The starting design is a 119-residue nanobody modelled against a bacterial HicB-like antitoxin domain-containing protein. It lies across the target's strands and neighbouring loops, with CDR3 reaching a helix.

Target sequence: MPHYIAIVHKDDSSAYGISFPDLPGCFSAADGEGEILPNAMEALELYFEDVSDHPAPKGIEEVRAMPQIAADLTSGAYLIAVPYRFNGGKSQRVNITLPKGLLRLIDEEAARRKMTRSAFIGQAAEREVLE

Starting nanobody: QVQLQESGGGLVQPGGSLRLSCAASGFTFSKYIMSWVRQAPGEGREWVSTIFWSGTYPYYADSVKGRFTIARDNVKNTLYLLMDSLKSDDTAVYYCARHKAYNIAFDYWGQGTQVTVSS

This is the structural model for those sequences.
Amino acid sequence: MPHYIAIVHKDDSSAYGISFPDLPGCFSAADGEGEILPNAMEALELYFEDVSDHPAPKGIEEVRAMPQIAADLTSGAYLIAVPYRFNGGKSQRVNITLPKGLLRLIDEEAARRKMTRSAFIGQAAEREVLE
Amino acid sequence: QVQLQESGGGLVQPGGSLRLSCAASGFTFSKYIMSWVRQAPGEGREWVSTIFWSGTYPYYADSVKGRFTIARDNVKNTLYLLMDSLKSDDTAVYYCARHKAYNIAFDYWGQGTQVTVSS
Repeated sequence: MPHYIAIVHKDDSSAYGISFPDLPGCFSAADGEGEILPNAMEALELYFEDVSDHPAPKGIEEVRAMPQIAADLTSGAYLIAVPYRFNGGKSQRVNITLPKGLLRLIDEEAARRKMTRSAFIGQAAEREVLE
Repeated sequence: QVQLQESGGGLVQPGGSLRLSCAASGFTFSKYIMSWVRQAPGEGREWVSTIFWSGTYPYYADSVKGRFTIARDNVKNTLYLLMDSLKSDDTAVYYCARHKAYNIAFDYWGQGTQVTVSS
């Protein structure tokens, strides 16, 4: 599951502000600490709602080294890793070709787990992509 | 009700400067995250800049970073965009927009003010 780094800051007498250095224009806010992560996750969902391409997230060390971010961190802001579930859209029909021996093994394992072929393939691919 | 009225657009030469204003009424201005969004002819809308409640945390699109400054005056209920080092690519209608609650979506827009950068 990919994680995008967000910077969390608190204005004077206001709520928490949330922004994503990797994602221009992606913002959120929270009234309390408990809502920071859920609201940040919702912001990612909205940001990617109509987008099929997702920029590769920067690692926390790369984000920490950005000059503006480094300055904000010395002023009391902090970083969080926000998970994004890349497969939130509806299913799309695709055609693929697999070796017969592999397909047989896939079908046997799917049947053993009481899953369809598509469900098993999707789950296995998701695990490999998200690690 | 909620009204956002932009002003300060005009014709300017490359390298020139403009200051846009957005007068806000019908809501508690200081409680909302505010943005500037622009739309060039034949293009979709492009986010330009966002500023959080107190004015302490401004954010900018890469295309304008270092050249534009967003500010707000919560006493006058006015949002500003100071544009320096203008380029022809900055030619667009500039909209003031109010964020919906805590996210990137907007619920109210102004009518826009035209900025034209031409030699």

Residues are numbered sequentially along each chain, without an antibody scheme. The target's Phe27 is surrounded by the binder's Trp47, Thr50, Phe52, Tyr59 and Ile104. In CDR2, Trp53, Ser54 and Tyr57 gather around target Asp11, while Tyr102 of CDR3 hydrogen-bonds to target Asp31. All structures and binding effects described here are computed and would need to be confirmed by experiment.

## Mutant 1: positions 103 and 104

With serine in place of Asn103 and proline in place of Ile104, both in CDR3, predicted binding is improved. Position 103 only grazes the target in either form. Isoleucine lies against target Cys26, Phe27, Leu46 and Tyr47, whereas proline settles on the helix at Ala43 and Leu46. Its ring may steady the loop against this nonpolar patch, although the effects of the two mutations cannot be separated. Both enter the baseline, the best design so far, on which each new mutant is built and against which it is judged.

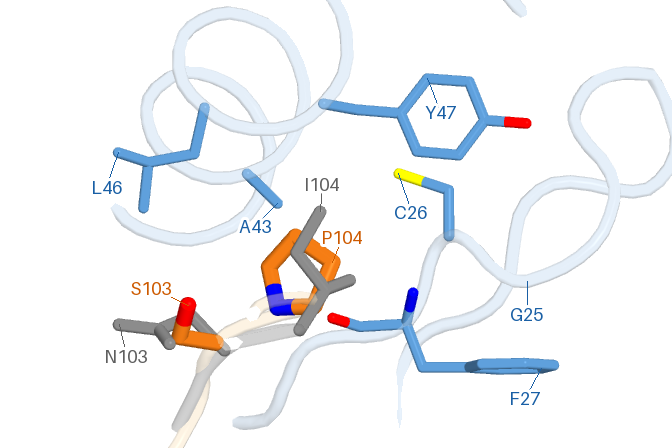
Positions 103 and 104 change to serine and proline (old side chains gray, new orange) near target Phe27, Ala43 and Leu46 (blue). Each close-up shows one of several predicted models, with close polar atoms joined by dashes; the text goes by what most predictions agree on, which may be fewer bonds.

## Mutant 2: positions 33 and 104

Arginine in place of Ile33 in CDR1, with glutamate in place of Pro104 in CDR3, is predicted to be strongly deleterious. In the baseline, Ile33 skims target Ser28 and Ala29, and Pro104 rests on the helix. The mutant cannot be placed reliably on the target. Burying charge on a largely nonpolar surface is a plausible cause, and neither mutation is kept.

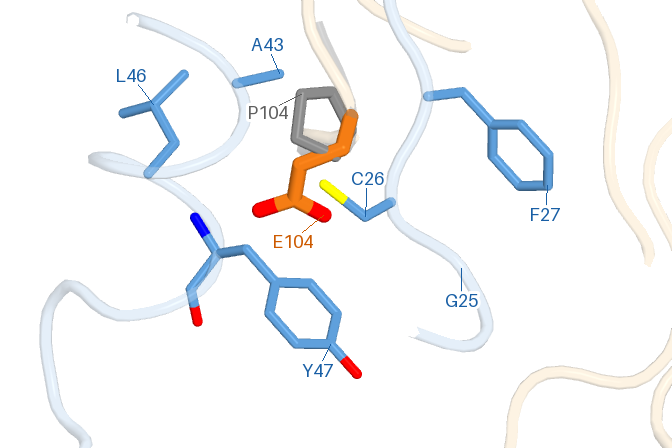
Glutamate replaces Pro104 near target Phe27, Ala43 and Leu46.

## Mutant 3: positions 52 and 57

The modelled interface deteriorates sharply with alanine in place of Phe52 and phenylalanine in place of Tyr57, both in CDR2. Phe52 ordinarily covers target His9, Gly17 and Phe27, and Tyr57 meets His9 and Asp11. The mutations remove a ring and a hydroxyl, and no dependable binding geometry emerges to show which loss matters more. The baseline stands.

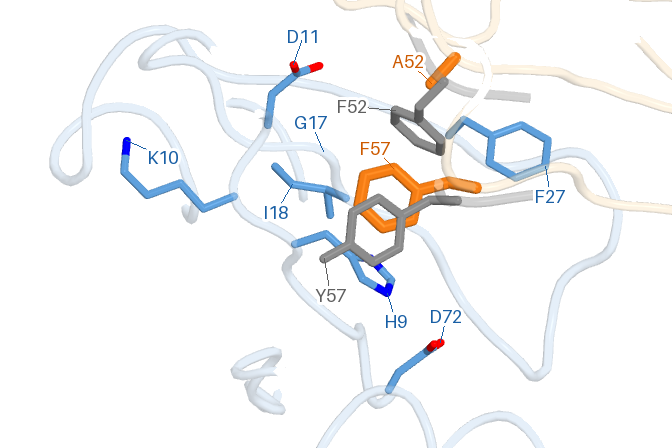
Alanine replaces Phe52 and phenylalanine replaces Tyr57 near target His9, Asp11, Gly17 and Phe27.

## Mutant 4: position 57

Predicted binding is reduced by lysine in place of the binder's Tyr57. Lysine still touches target His9 and forms a salt bridge with Asp72, but gives up contact with Asp11. An ion pair must pay for displacing water, and here it apparently does not make up for the broad aromatic ring. Tyrosine stays.

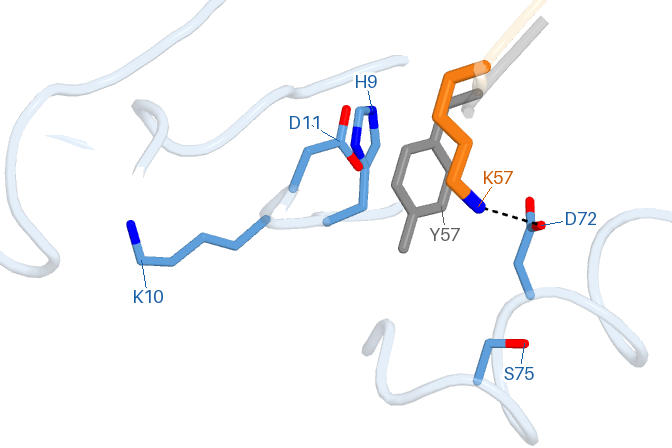
Lysine replaces Tyr57 beside target His9, Asp11 and Asp72.

## Mutant 5: position 59

With isoleucine in place of Tyr59 in CDR2, the modelled interaction gets weaker. Tyrosine hydrogen-bonds to target Ser19 and also contacts Phe27 and Gln68; isoleucine retains only Phe27. The binder's Ile33 gains contact with that ring while Trp47 loses it. A shorter side chain with no polar tip seems unable to span the site, and the mutation is dropped.

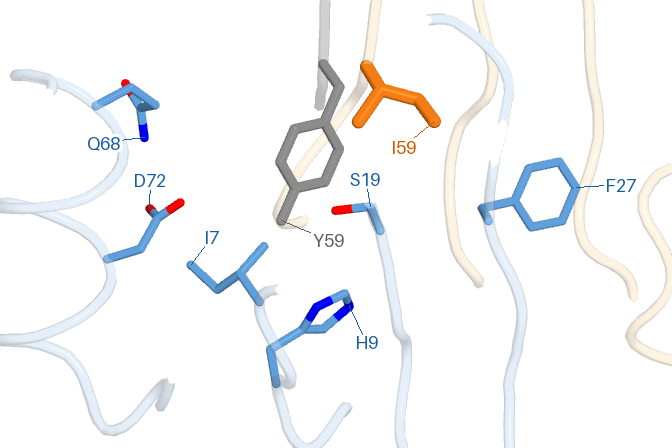
Isoleucine replaces Tyr59 near target Ser19, Phe27 and Gln68.

## Mutant 6: positions 101 and 104

Proline in place of Ala101 and isoleucine in place of Pro104, both in CDR3, are together predicted to be deleterious. Isoleucine recovers its original contacts, and position 101 has no lasting partner either way. However, the backbone hydrogen bond between binder Tyr102 and target Ser28 disappears. This suggests an altered loop shape, for which either mutation could be responsible. Neither is carried forward.

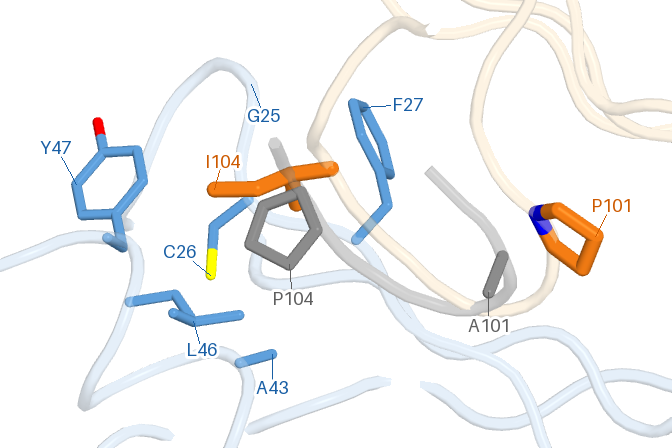
Proline replaces Ala101 and isoleucine replaces Pro104, shown with target Cys26, Phe27, Leu46 and Tyr47.

## Mutant 7: positions 52 and 102

When the binder carries glutamine in place of Phe52 and leucine in place of Tyr102, predicted binding is greatly reduced. Two aromatic rings go at once: one beside target Phe27, the other along Ala29, Ala30 and Asp31. Glutamine is more polar than phenylalanine, and leucine's side chain cannot hydrogen-bond. Either could be costly, but the mutant's placement is too uncertain to tell. The baseline is retained.

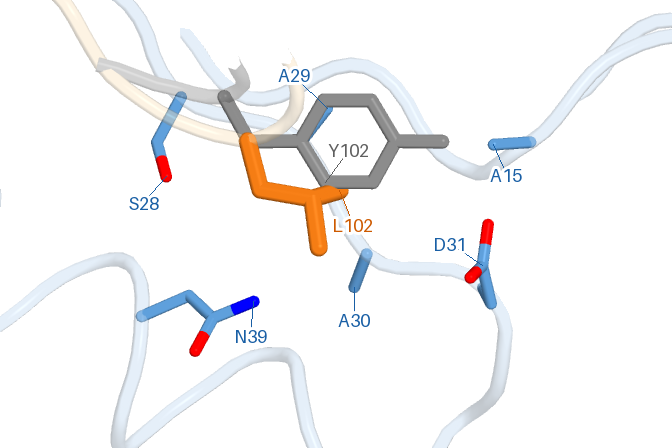
Leucine replaces Tyr102 near target Ser28, Ala29, Ala30 and Asp31.

## Mutant 8: positions 50 and 57

Methionine in place of Thr50 and histidine in place of Tyr57, both in CDR2, weaken the modelled interaction. Histidine gains hydrogen bonds to target His9 and Asp11. Methionine touches target Phe27 as threonine does, but the binder's Trp47 and Tyr59 lose their hold on that ring. The longer side chain may crowd its neighbours, or the loss of tyrosine may be enough by itself. Both mutations are discarded.

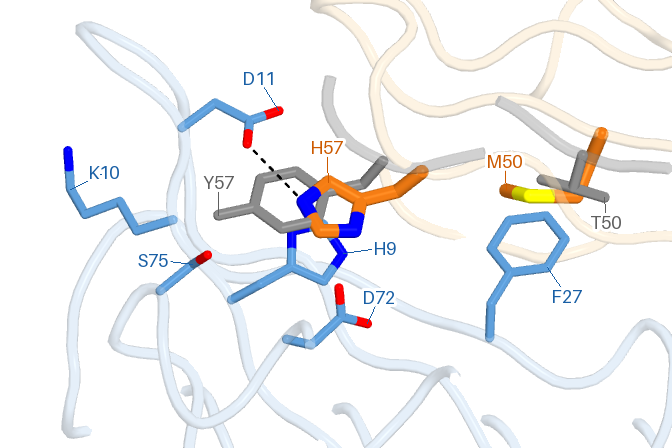
Methionine replaces Thr50 and histidine replaces Tyr57 near target His9, Asp11 and Phe27.

## Mutant 9: position 57

The modelled interface deteriorates with leucine in place of the binder's Tyr57. Leucine keeps the same target partners, His9 and Asp11, but its neighbours suffer: binder Phe52 parts from target His9, Trp53 from Gly17, and Tyr59 loses its hydrogen bond to Ser19. The flat tyrosine ring appears to help organize CDR2 in a way that a branched hydrocarbon cannot, and it remains in the baseline.

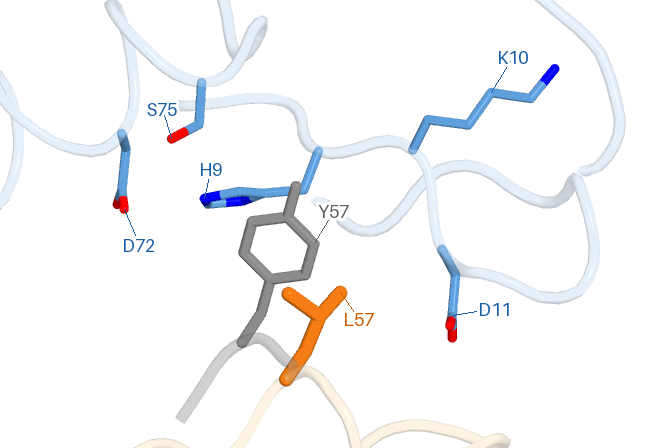
Leucine replaces Tyr57 next to target His9 and Asp11.

## Mutant 10: position 54

Arginine in place of Ser54 in CDR2 reduces predicted binding. Serine hydrogen-bonds to target Asp11; arginine merely leans on that residue and reaches on to form a salt bridge with Asp12. Even beside an acidic loop, a short, well-placed hydrogen bond seems worth more than a charge on a long, flexible chain. Serine is kept.

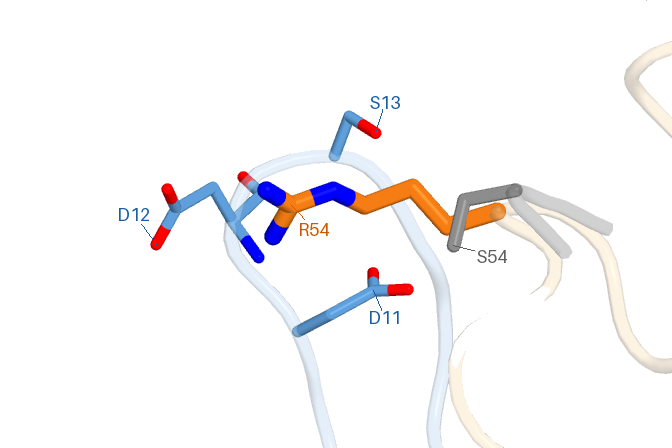
Arginine replaces Ser54 beside target Asp11, Asp12 and Ser13.

## Mutant 11: position 52

With arginine in place of the binder's Phe52, the modelled interaction gets much weaker. No trustworthy bound arrangement is found. Phenylalanine probably fills the space over target Gly17, between the His9 and Phe27 rings, where a charged group would be hard to bury. This single mutation, which is rejected, also makes loss of the ring a likely contributor in the alanine and glutamine double mutants.

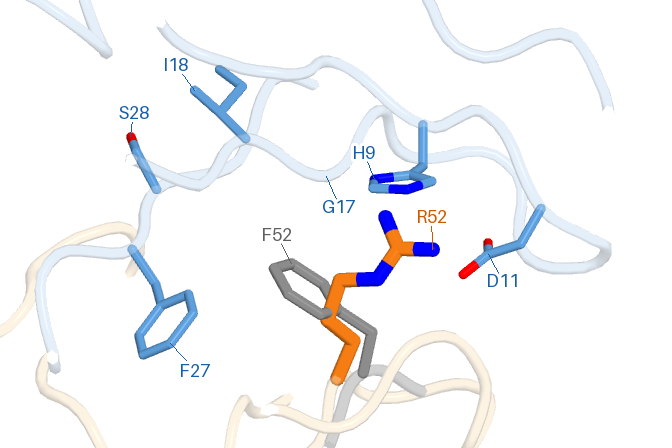
Arginine replaces Phe52 among target His9, Gly17 and Phe27.

## Mutant 12: position 59

Phenylalanine in place of the binder's Tyr59 is predicted to be deleterious. The ring still lies against target Ser19 and Phe27 and now meets His9, but the Ser19 hydrogen bond and Gln68 contact are gone. Binder Tyr102 also slips away from target Ala30. Taken with the isoleucine result, this points to a role for the hydroxyl beyond the ring's bulk. Tyr59 stays.

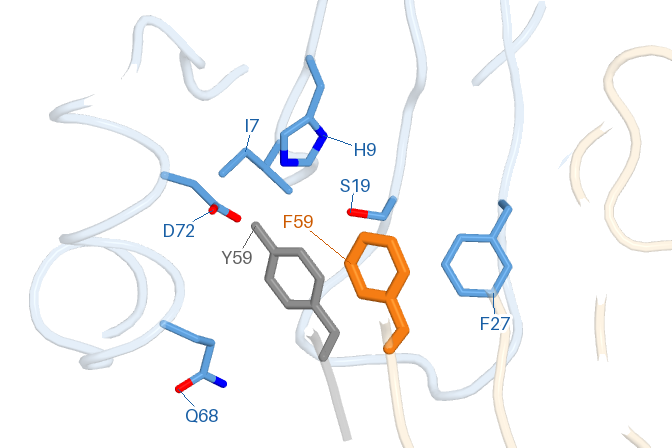
Phenylalanine replaces Tyr59 near target His9, Ser19, Phe27 and Gln68.

## Mutant 13: position 99

With glutamine in place of His99 in CDR3, the modelled interaction gets stronger. Both residues contact target Phe27, but glutamine adds a hydrogen bond to its backbone. The flexible amide presumably reaches a strand backbone group that the rigid imidazole cannot engage. Gln99 joins the baseline.

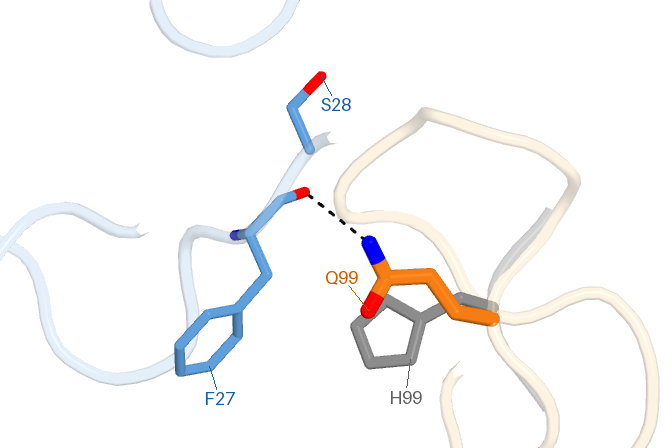
Glutamine replaces His99 beside target Phe27 and Ser28.

## Mutant 14: position 102

Predicted binding is greatly reduced by glycine in place of Tyr102 in CDR3. Tyrosine lies along target Ala29 through Asp31, hydrogen-bonds to Asp31 and makes a backbone hydrogen bond with Ser28. Glycine loses all of this and only brushes Asn39 and Glu42, while binder Pro104 loses a contact with target Cys26. The tyrosine seems to anchor the loop and is retained.

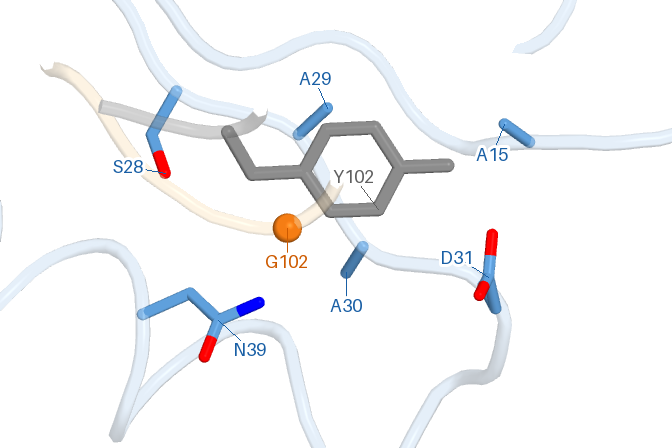
Glycine replaces Tyr102 near target Ser28, Ala29, Asp31 and Asn39.

## Mutant 15: position 56

Histidine in place of Thr56 in CDR2 is predicted to be roughly neutral. A glancing contact with target Asp11 is exchanged for an equally faint one with Asp12, as befits a position on the rim of the interface. The baseline keeps threonine.

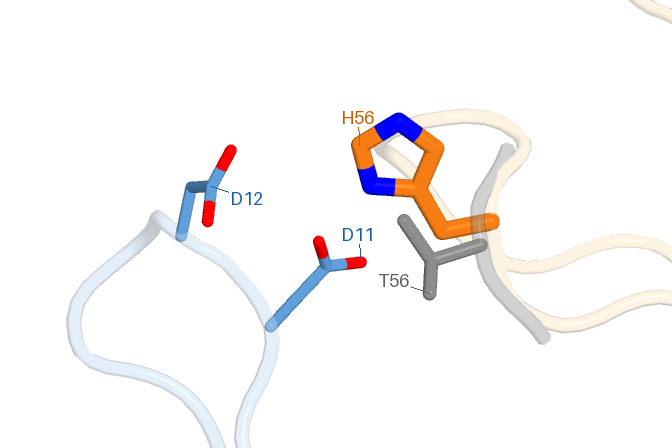
Histidine replaces Thr56 near target Asp11 and Asp12.

## Mutant 16: position 101

With glycine in place of Ala101 in CDR3, the modelled interface improves. Neither residue touches the target consistently, so contacts do not explain the gain. Glycine's wider range of backbone angles may let the loop seat the adjacent Tyr102 with less strain. The mutation is kept.

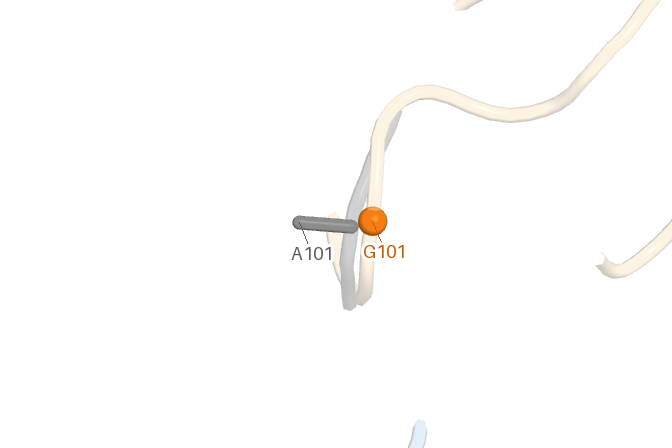
Glycine replaces Ala101, with no target residue close enough to be drawn.

## The resulting design

The best design carries Gln99, Gly101, Ser103 and Pro104, all in CDR3. Its predicted binding is greatly improved over the start, and its interface is modelled with confidence.

Final nanobody: QVQLQESGGGLVQPGGSLRLSCAASGFTFSKYIMSWVRQAPGEGREWVSTIFWSGTYPYYADSVKGRFTIARDNVKNTLYLLMDSLKSDDTAVYYCARQKGYSPAFDYWGQGTQVTVSS

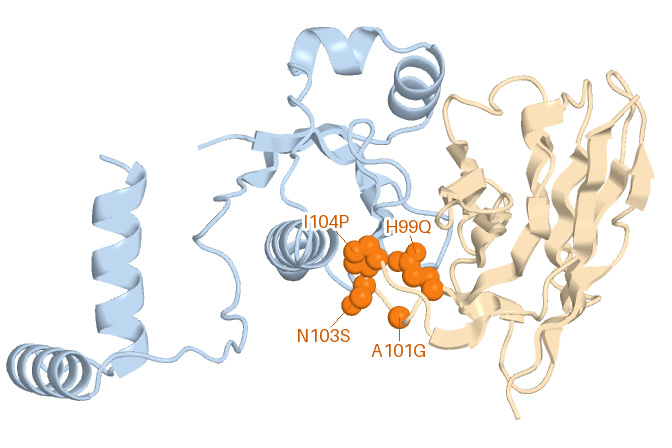
The final complex shows the target in pale blue and the binder in pale orange, with side chains that differ from the start as orange spheres.

The predictions favor a binder that encloses target Phe27 and secures the surrounding strands and loops with well-placed hydrogen bonds. On the binder, that means phenylalanine at 52, tyrosine at 57 against target His9 and Asp11, and tyrosines at 59 and 102 to bond with target Ser19 and Asp31. Position 54 suits a small polar residue facing target Asp11, and position 99 an amide that reaches the Phe27 backbone. The binder's Trp47 and Trp53 also cover much surface, though no mutant tests them.

In CDR3, the predictions favor glycine at 101 and the pairing of serine at 103 with proline at 104, while position 56 in CDR2 appears tolerant. They argue against shrinking the aromatic anchors, removing the Tyr59 hydroxyl, placing charge on the nonpolar patches, or trading close contacts for salt bridges at the rim.